Interviewer: The target is holo-[acyl-carrier-protein] synthase from Propionibacterium: MGVGIDMVDVAEVTSALERHGRHYLDRVYAPAEQAETASMSPRRMREYLAGRFAAKEAVLKALRPPPCAAAALTQIVVTGAGGAPRVELAGNLLAWWRSSGHGPVDVSISHTRVMAVAVARTDQGPGPGTQEGDDDEQDGADGA

The starting design is a 64-residue minibinder: MEPNPSGSGIKYIEIDEEKDEQTKKFPIDKDYDSEKFKLKLSDKITIYMKVKDGYATLKVKIKK

Predicted starting complex, target first:
């Protein structure tokens, strides 16, 4: 089983916000993620953003999409502030994921005041063996 | 601004699902003070990470 991992220094997020402001936010974070920061203190927001960045990178490392499918980090949407994070895919990444054989993406995020870490994995799609109403198995009888 | 701000170099690890516990250790790009994390990835998979002395150590626990 493969696990993608990433770590992000909270100070690097702080620096990106100071240098680029809303341009950094719009480039990396989806509107739903930005909306979750609306009620946060500046310190809480920086820790949250570092966690989401790490999660997005961990998801890419777990999925390993071709470059044409991984054009924007905004296509990995990680929500659920204050609870278990949820991962939703969008755009070309979602389209590729549907034919990739990957299942749902699981992510976990943890942070301190100085850094955030995230891990991500994907199951294979729904397993074989949903045999509802099927009583014929002759398609595998080739033997040779 | 486009470059990944992470300095970790961590990418991808293979976990043996038949082991109930295993440890992974790898170097990282930055030297942090001791930091510890608990990451519950699923009902069955928990990862404890320690970052110290330029290394990350992961203890992976799989509940059977």
């Amino acid at each position: 089983m493969g696990v993608g991992i990433d770590m992000v220094d909270v100070a690097e997020v702080t620096s990106a916000l100071e240098r680029h402001g809303r341009h950094y936010l719009d480039r990396v974070y989806a509107p739903a993620e930005q909306a979750e920061t609306a009620s946060m203190s500046p310190r809480r927001m920086r820790e949250y953003l570092a966690g989401r960045f790490a999660a997005k990178e961990a998801v890419l490392k777990a999925l390993r999409p071709p470059p044409c499918a991984a054009a924007a980090l905004t296509q990995i949407v990680v929500t659920g502030a204050g609870g278990a994070p949820r991962v939703e895919l969008a755009g070309n990444l979602l389209a590729w994921w549907r034919s990739s054989g990957h299942g749902p993406v699981d992510v976990s995020i943890s942070h301190t005041r100085v850094m955030a870490v995230a891990v991500a994995r994907t199951d294979q799609g729904p397993g074989p063996g949903t045999q509802e109403g099927d009583d014929d198995e002759q398609d595998g009888a080739d033997g040779a | 601004m486009e470059p990944n701000p992470s300095g970790s170099g961590i990418k991808y690890i293979e976990i043996d699902e038949e082991k109930d516990e295993q440890t992974k250790k790898f170097p990282i790009d930055k030297d942090y003070d001791s930091e510890k994390f608990k990451l519950k990835l699923s009902d069955k998979i928990t990862i404890y990470m320690k970052v110290k002395d330029g290394y990350a150590t992961l203890k992976v626990k799989i509940k059977k």

Where do they meet?

Designer: The binder's first strand pairs with the target strand running from Met1 to Ile5. Its third strand lies across target residues Asp106 to Arg121, and its N-terminal loop reaches target Glu12 and Phe53. All structures and binding effects here are computed, not measured.

Interviewer: Take the binder mutations Ile13→Val + Glu14→Tyr + Tyr32→Pro. Ile13 pairs with the target's Val3 backbone and touches its Ile5, Glu14 grazes its Met1 and Gly2, and Tyr32 meets its Met115.

Designer: Predicted binding is unchanged from the parent, the best design so far. Val13 and Pro32 keep the old contacts, while Tyr14 rests on target Met1. Strand pairing uses the backbone, which probably makes the smaller valine acceptable.

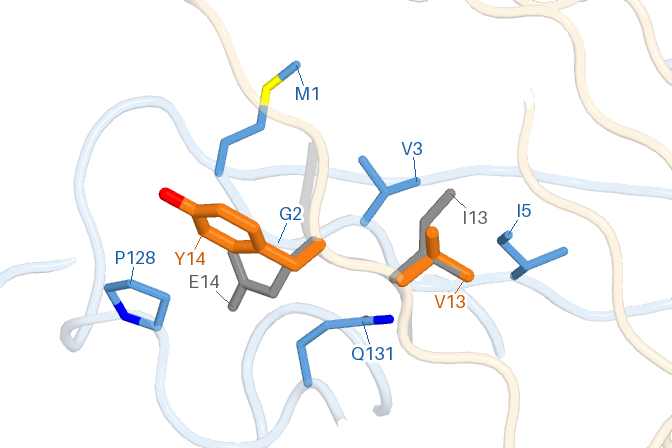
Ile13→Val and Glu14→Tyr near target Met1, Val3 and Ile5, with old side chains gray, new ones orange and target residues blue. In every panel, a dashed line is a polar contact in that particular model; the text counts only contacts that most of the models share.

Interviewer: What about Pro5→Leu + Ile13→Leu + Leu39→Phe? Pro5 touches target Glu12 and Phe53, and Leu39 covers target Ser108, Ile109, Ser110, Val117 and Val119.

Designer: Predicted affinity is lower. Leu5 adds target Tyr24 and the other two keep their partners, but binder Glu35 loses its hydrogen bond to target Thr112. The bulkier Phe39 may disturb how the third strand sits.

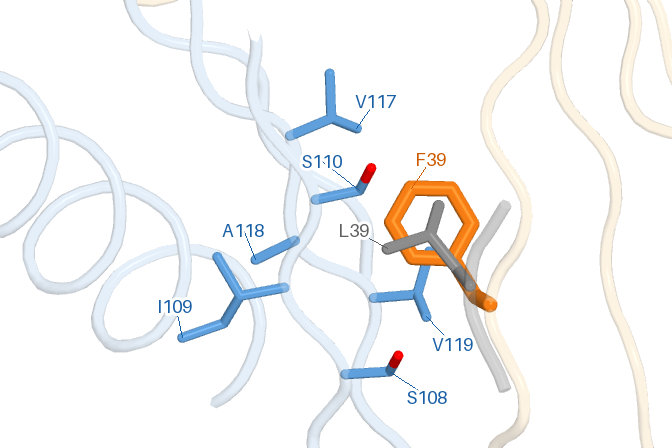
Leu39→Phe beside target Ser108, Ser110, Val117 and Val119.

Interviewer: And Lys11→Asp + Ile28→Trp + Leu41→Glu? Lys11 pairs with the target's Ile5 backbone, Ile28 touches its Met7, and Leu41 nestles among its Val3, Asp106, Val107, Val119, Ala120 and Arg121.

Designer: The modelled interaction gets much weaker, and no reliable complex emerges. Burying a charge among valines is a plausible cause, though any of the three could contribute.

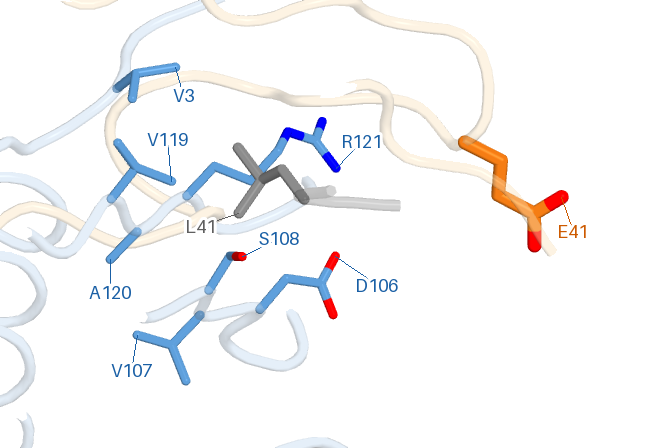
Leu41→Glu with target Val3, Asp106, Val119 and Arg121.

Interviewer: Consider Met1→Arg + Gly7→Asn + Ile15→Met. The binder's Met1 has no lasting contact, and Gly7 brushes target Met7 and Glu12. Ile15 pairs with the target's Met1 backbone and touches its Met1 and Val3.

Designer: Predicted affinity stays level. Met15 preserves those contacts, as another hydrophobic side chain might, while Arg1 and Asn7 hardly engage the target.

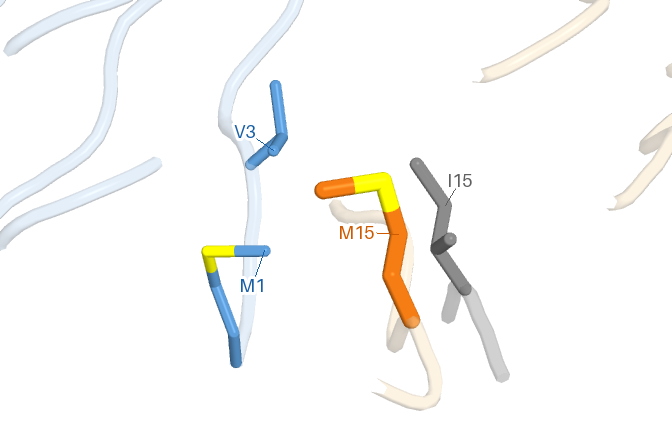
Ile15→Met against target Met1 and Val3.

Interviewer: How does Pro5→His + Ser6→Tyr + Ile15→Pro fare? Alongside the Pro5 and Ile15 contacts, Ser6 touches target Val8 and hydrogen-bonds to Glu12.

Designer: Predicted binding is about the same. His5 and Tyr6 drift off the target. Pro15, lacking an amide hydrogen, loses the backbone bond but still touches target Met1 and Val3. New hydrogen bonds, from binder Glu17 to target Met1 and binder Tyr32 to target Asp9, may compensate.

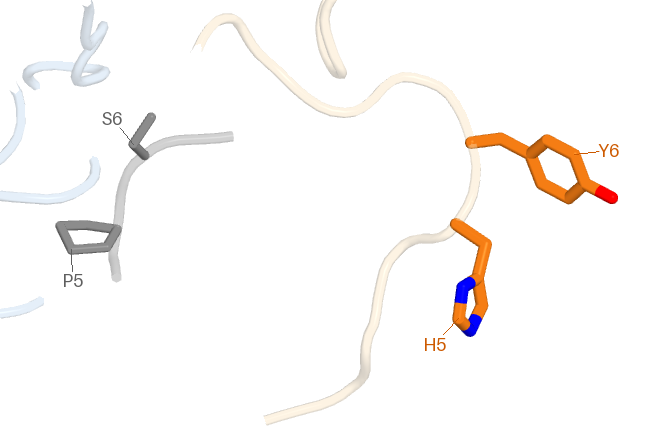
Ser6→Tyr and Pro5→His, with no target residue near enough to draw.

Interviewer: What of Tyr32→Trp + Leu39→Trp + Leu41→Arg, at the contact with target Met115 and the two leucine sites around target Val119?

Designer: This is predicted to impair binding severely, leaving no trustworthy pose. A large ring and a charge probably fit poorly where the leucines lie against the sheet.

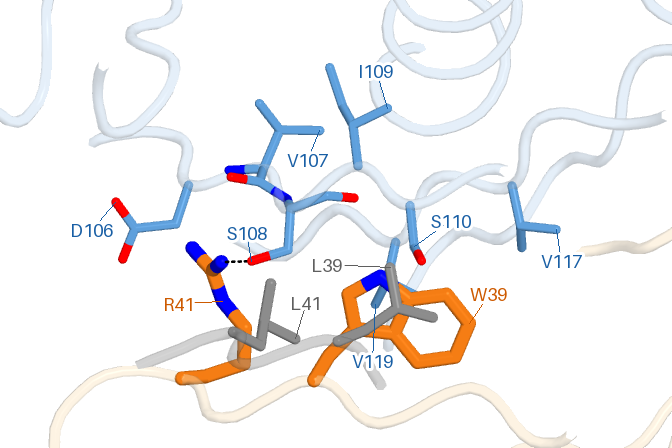
Leu41→Arg and Leu39→Trp over target Asp106, Ser108, Val117 and Val119.

Interviewer: Then Pro5→Asn + Glu14→Asn + Leu39→Thr? The old residues lie by target Phe53, Met1 and Val117, respectively.

Designer: Predicted affinity is far lower. Both asparagines only skim the target. Thr39 hydrogen-bonds to target Ser108 but gives up leucine's packing, and one polar bond seems poor payment for that hydrophobic cover.

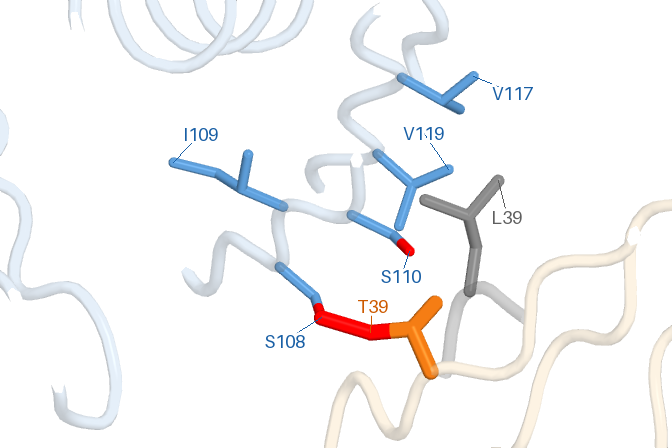
Leu39→Thr near target Ser108, Val117 and Val119.

Interviewer: Take Ile10→Arg + Ile13→Val + Lys40→Tyr. Both isoleucines touch target Ile5, and the backbone of Lys40 bonds to target Ser108.

Designer: The modelled interaction holds steady, so the parent stays. Val13 and Tyr40 keep their backbone bonds. Arg10 reaches target Asp6 and Lys61 and forms a salt bridge with Glu57, perhaps too exposed to water to add much.

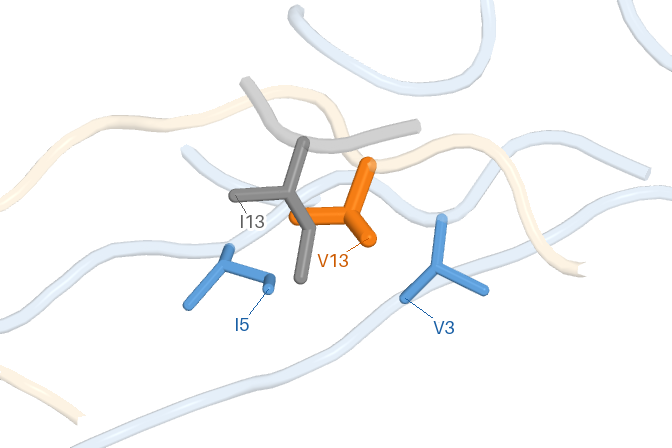
Ile13→Val beside target Val3 and Ile5.

Interviewer: And Pro5→Leu + Gly7→Ser + Ile13→Leu, at positions near target Phe53, Met7 and Ile5?

Designer: Predicted binding is unchanged. Both leucines retain the old partners, and Ser7 just grazes target Met7. Since these leucines are tolerated here, Phe39 becomes the likelier cause of the loss when it accompanies them.

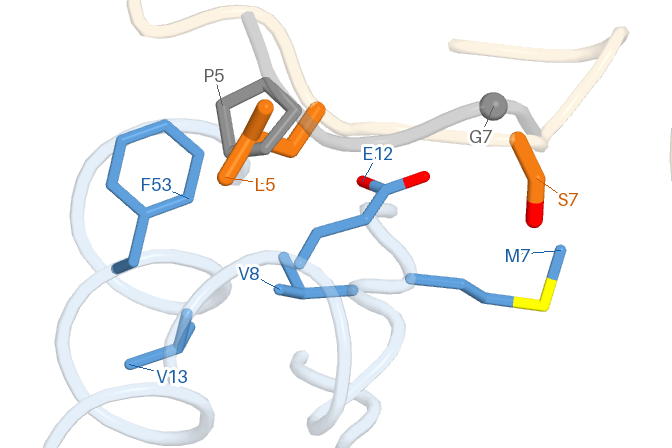
Pro5→Leu and Gly7→Ser near target Met7, Glu12 and Phe53.

Interviewer: What about Pro5→Leu + Ile10→Val + Glu35→Gln? Pro5 and Ile10 touch target Phe53 and Ile5, while Glu35 hydrogen-bonds to target Thr112 and contacts Val114 and Met115.

Designer: Predicted binding is improved, and this variant becomes the parent. Leu5 rests on target Phe53, Val10 shifts to Asp6 and Lys61, and Gln35 keeps the Thr112 bond. Binder Tyr32 gains target Val114 and a hydrogen bond to Asp9. Neutral glutamine may suit this partly hydrophobic spot, but no mutation is isolated.

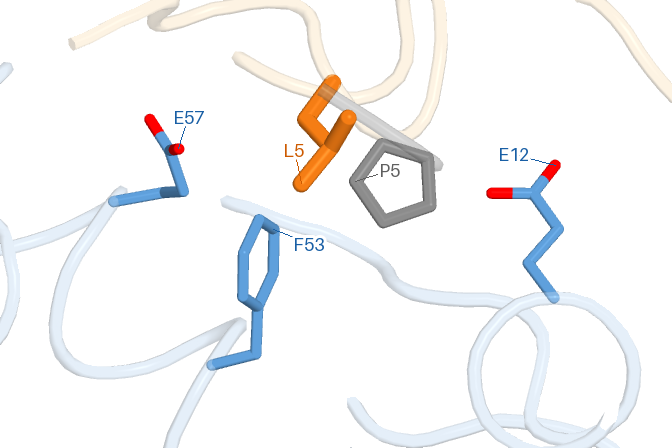
Pro5→Leu with target Glu12, Phe53 and Glu57.

Interviewer: From that parent, how about Ile15→Arg + Ile28→Phe + Lys38→Ser? The isoleucines cover target Met1, Val3 and Met7, and Lys38 brushes target Ser110.

Designer: Predicted affinity falls sharply, with no dependable pose. Arg15 would bring charge to a hydrophobic contact, and Phe28 may crowd target Met7.

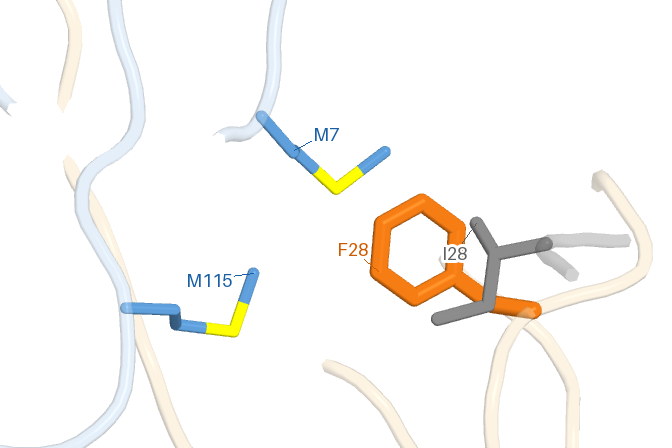
Ile28→Phe near target Met7 and Met115.

Interviewer: Consider Pro3→Lys + Phe37→Tyr + Leu41→Glu. Pro3 skims target Asp6, Glu57 and Lys61. Phe37 spans target Ser110, His111, Thr112, Met115 and Val117, and Leu41 sits by target Val3 and Val119.

Designer: The modelled interaction gets far weaker, and the binder has no convincing placement. Glu41 is again a suspect, so the cost of tyrosine's hydroxyl is unclear.

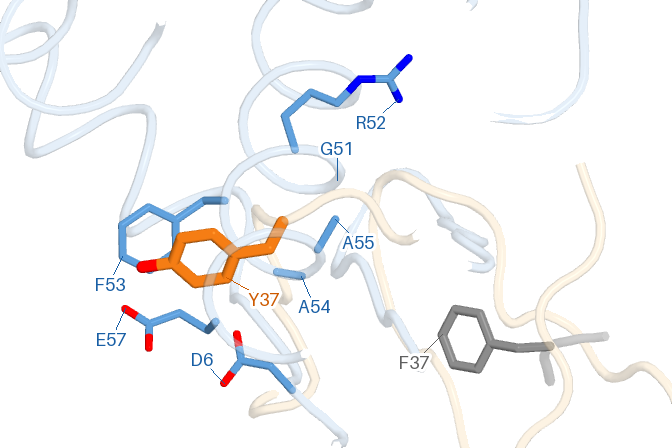
Phe37→Tyr with target Asp6, Arg52, Phe53 and Glu57.

Interviewer: And Glu14→Arg + Leu41→Asn + Ile47→Val? Glu14 grazes target Met1 and Gly2, while Leu41 and Ile47 share target Val119.

Designer: Predicted binding is greatly reduced, again without a credible complex. Asparagine is uncharged, which suggests that position 41 needs hydrophobicity as well as neutrality, although shortening Ile47 could also matter.

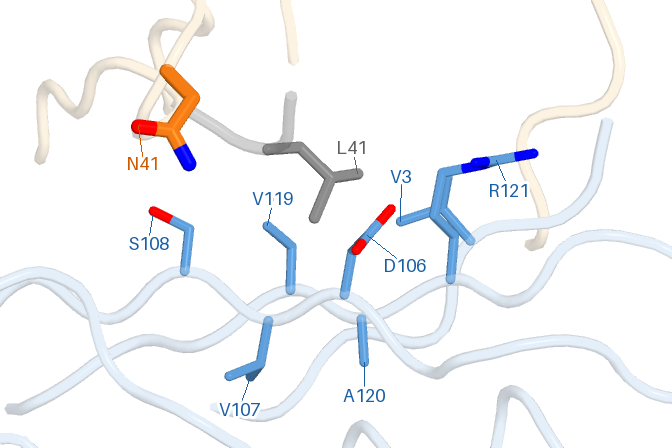
Leu41→Asn among target Val3, Val107, Val119 and Arg121.

Interviewer: What of Ser8→Phe + Asp53→Gly + Lys59→Leu? None of these holds a steady contact in the parent.

Designer: Predicted affinity is higher, making this the new parent. Phe8 lies against target Met7, and binder Leu5 picks up target Glu12. An aromatic ring pairs well with methionine and may anchor the loop. Gly53 and Leu59 stay off the target, but could act through the fold.

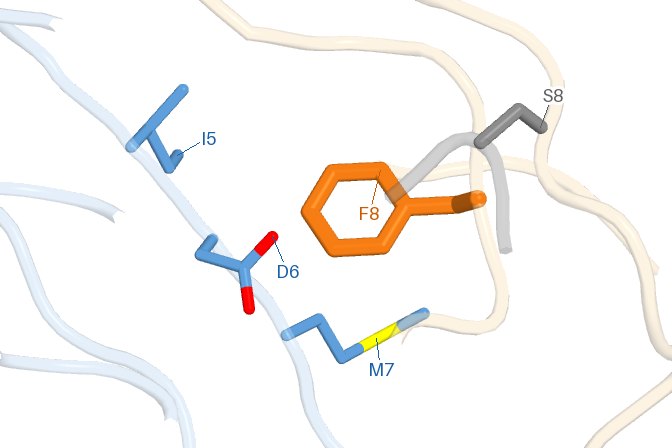
Ser8→Phe beside target Ile5, Asp6 and Met7.

Interviewer: Take Gly7→Ile + Glu17→Val + Ile28→Trp. Gly7 brushes target Met7, Ile28 rests on it, and Glu17 touches target Met1.

Designer: The combination is predicted to impair binding heavily, and no pose is reliable. Every variant with an aromatic at 28 behaves this way, hinting at limited room, though each carries other mutations.

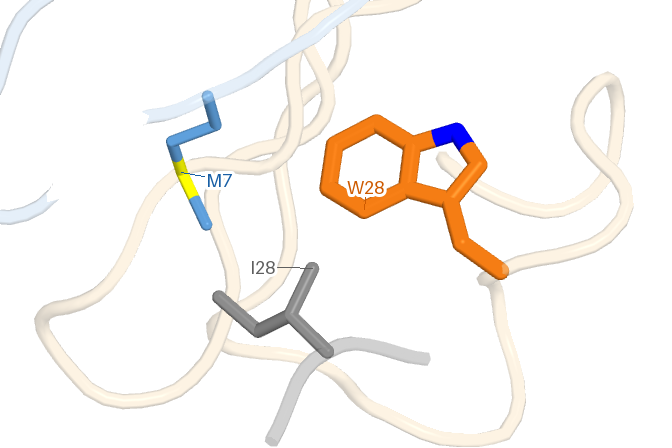
Ile28→Trp next to target Met7.

Interviewer: How about Glu14→Gln + Phe37→Val + Leu39→Lys? Glu14 lies lightly against target Met1, while Phe37 and Leu39 both cover target Ser110 and Val117.

Designer: Predicted affinity is much lower, with no settled placement. Val37 would cover less surface and Lys39 would put charge against valines, probably undoing the packing on the sheet.

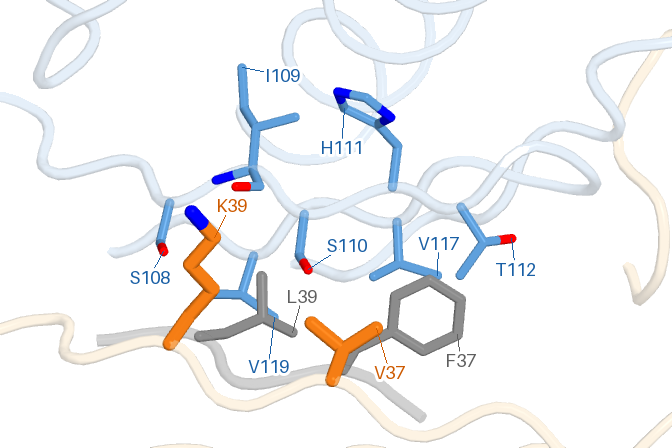
Leu39→Lys and Phe37→Val over target Ser110, Thr112, Val117 and Val119.

Interviewer: And Pro3→Ala + Glu17→Asp + Leu39→Gln? Pro3 now touches target Ala16 and His20, Glu17 meets target Met1, and Leu39 covers target Val117 and Val119.

Designer: Predicted binding is strongly reduced, and the complex is uncertain. Polar Gln39 is the likeliest cause, since larger, smaller and charged replacements there all accompany losses too.

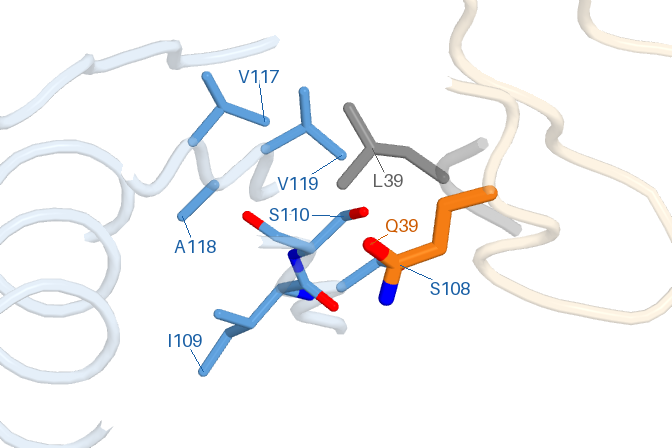
Leu39→Gln beside target Ser108, Ile109, Val117 and Val119.

Interviewer: Which design comes out best overall?

Designer: The one carrying Pro5→Leu + Ser8→Phe + Ile10→Val + Glu35→Gln + Asp53→Gly + Lys59→Leu. Its interface is confidently modelled, and its predicted affinity is far higher than at the start: MEPNLSGFGVKYIEIDEEKDEQTKKFPIDKDYDSQKFKLKLSDKITIYMKVKGGYATLLVKIKK

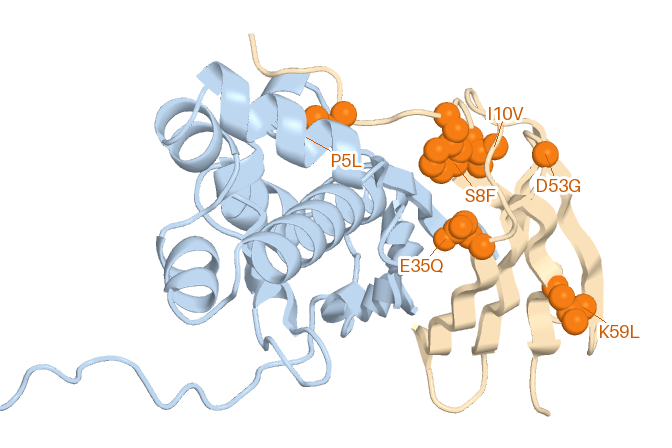
The final complex, with the target pale blue, the binder pale orange and side chains that differ from the start as orange spheres.

Interviewer: So what does this target want from a binder?

Designer: The predictions favor backbone pairing from binder positions 11, 13 and 15 to target Ile5, Val3 and Met1, with some freedom in side chains at 13 and 15. They also favor a hydrophobic row of Phe37, Leu39 and Leu41 across the sheet bearing target Val117 and Val119, flanked by binder Ile45, Ile47 and Met49.

Around that core, the best model places Ile28 and Phe8 on target Met7, and Leu5 against target Val13, Tyr24 and Phe53. Its polar links include Gln35 to target Thr112, Tyr32 to target Asp9, and Lys30 to target Asp9 and Glu12.

Because the mutations come in groups, individual effects remain inferences. The pattern argues against polar or charged residues at binder positions 39 and 41, aromatic rings at 28 and 39, and replacing Phe37.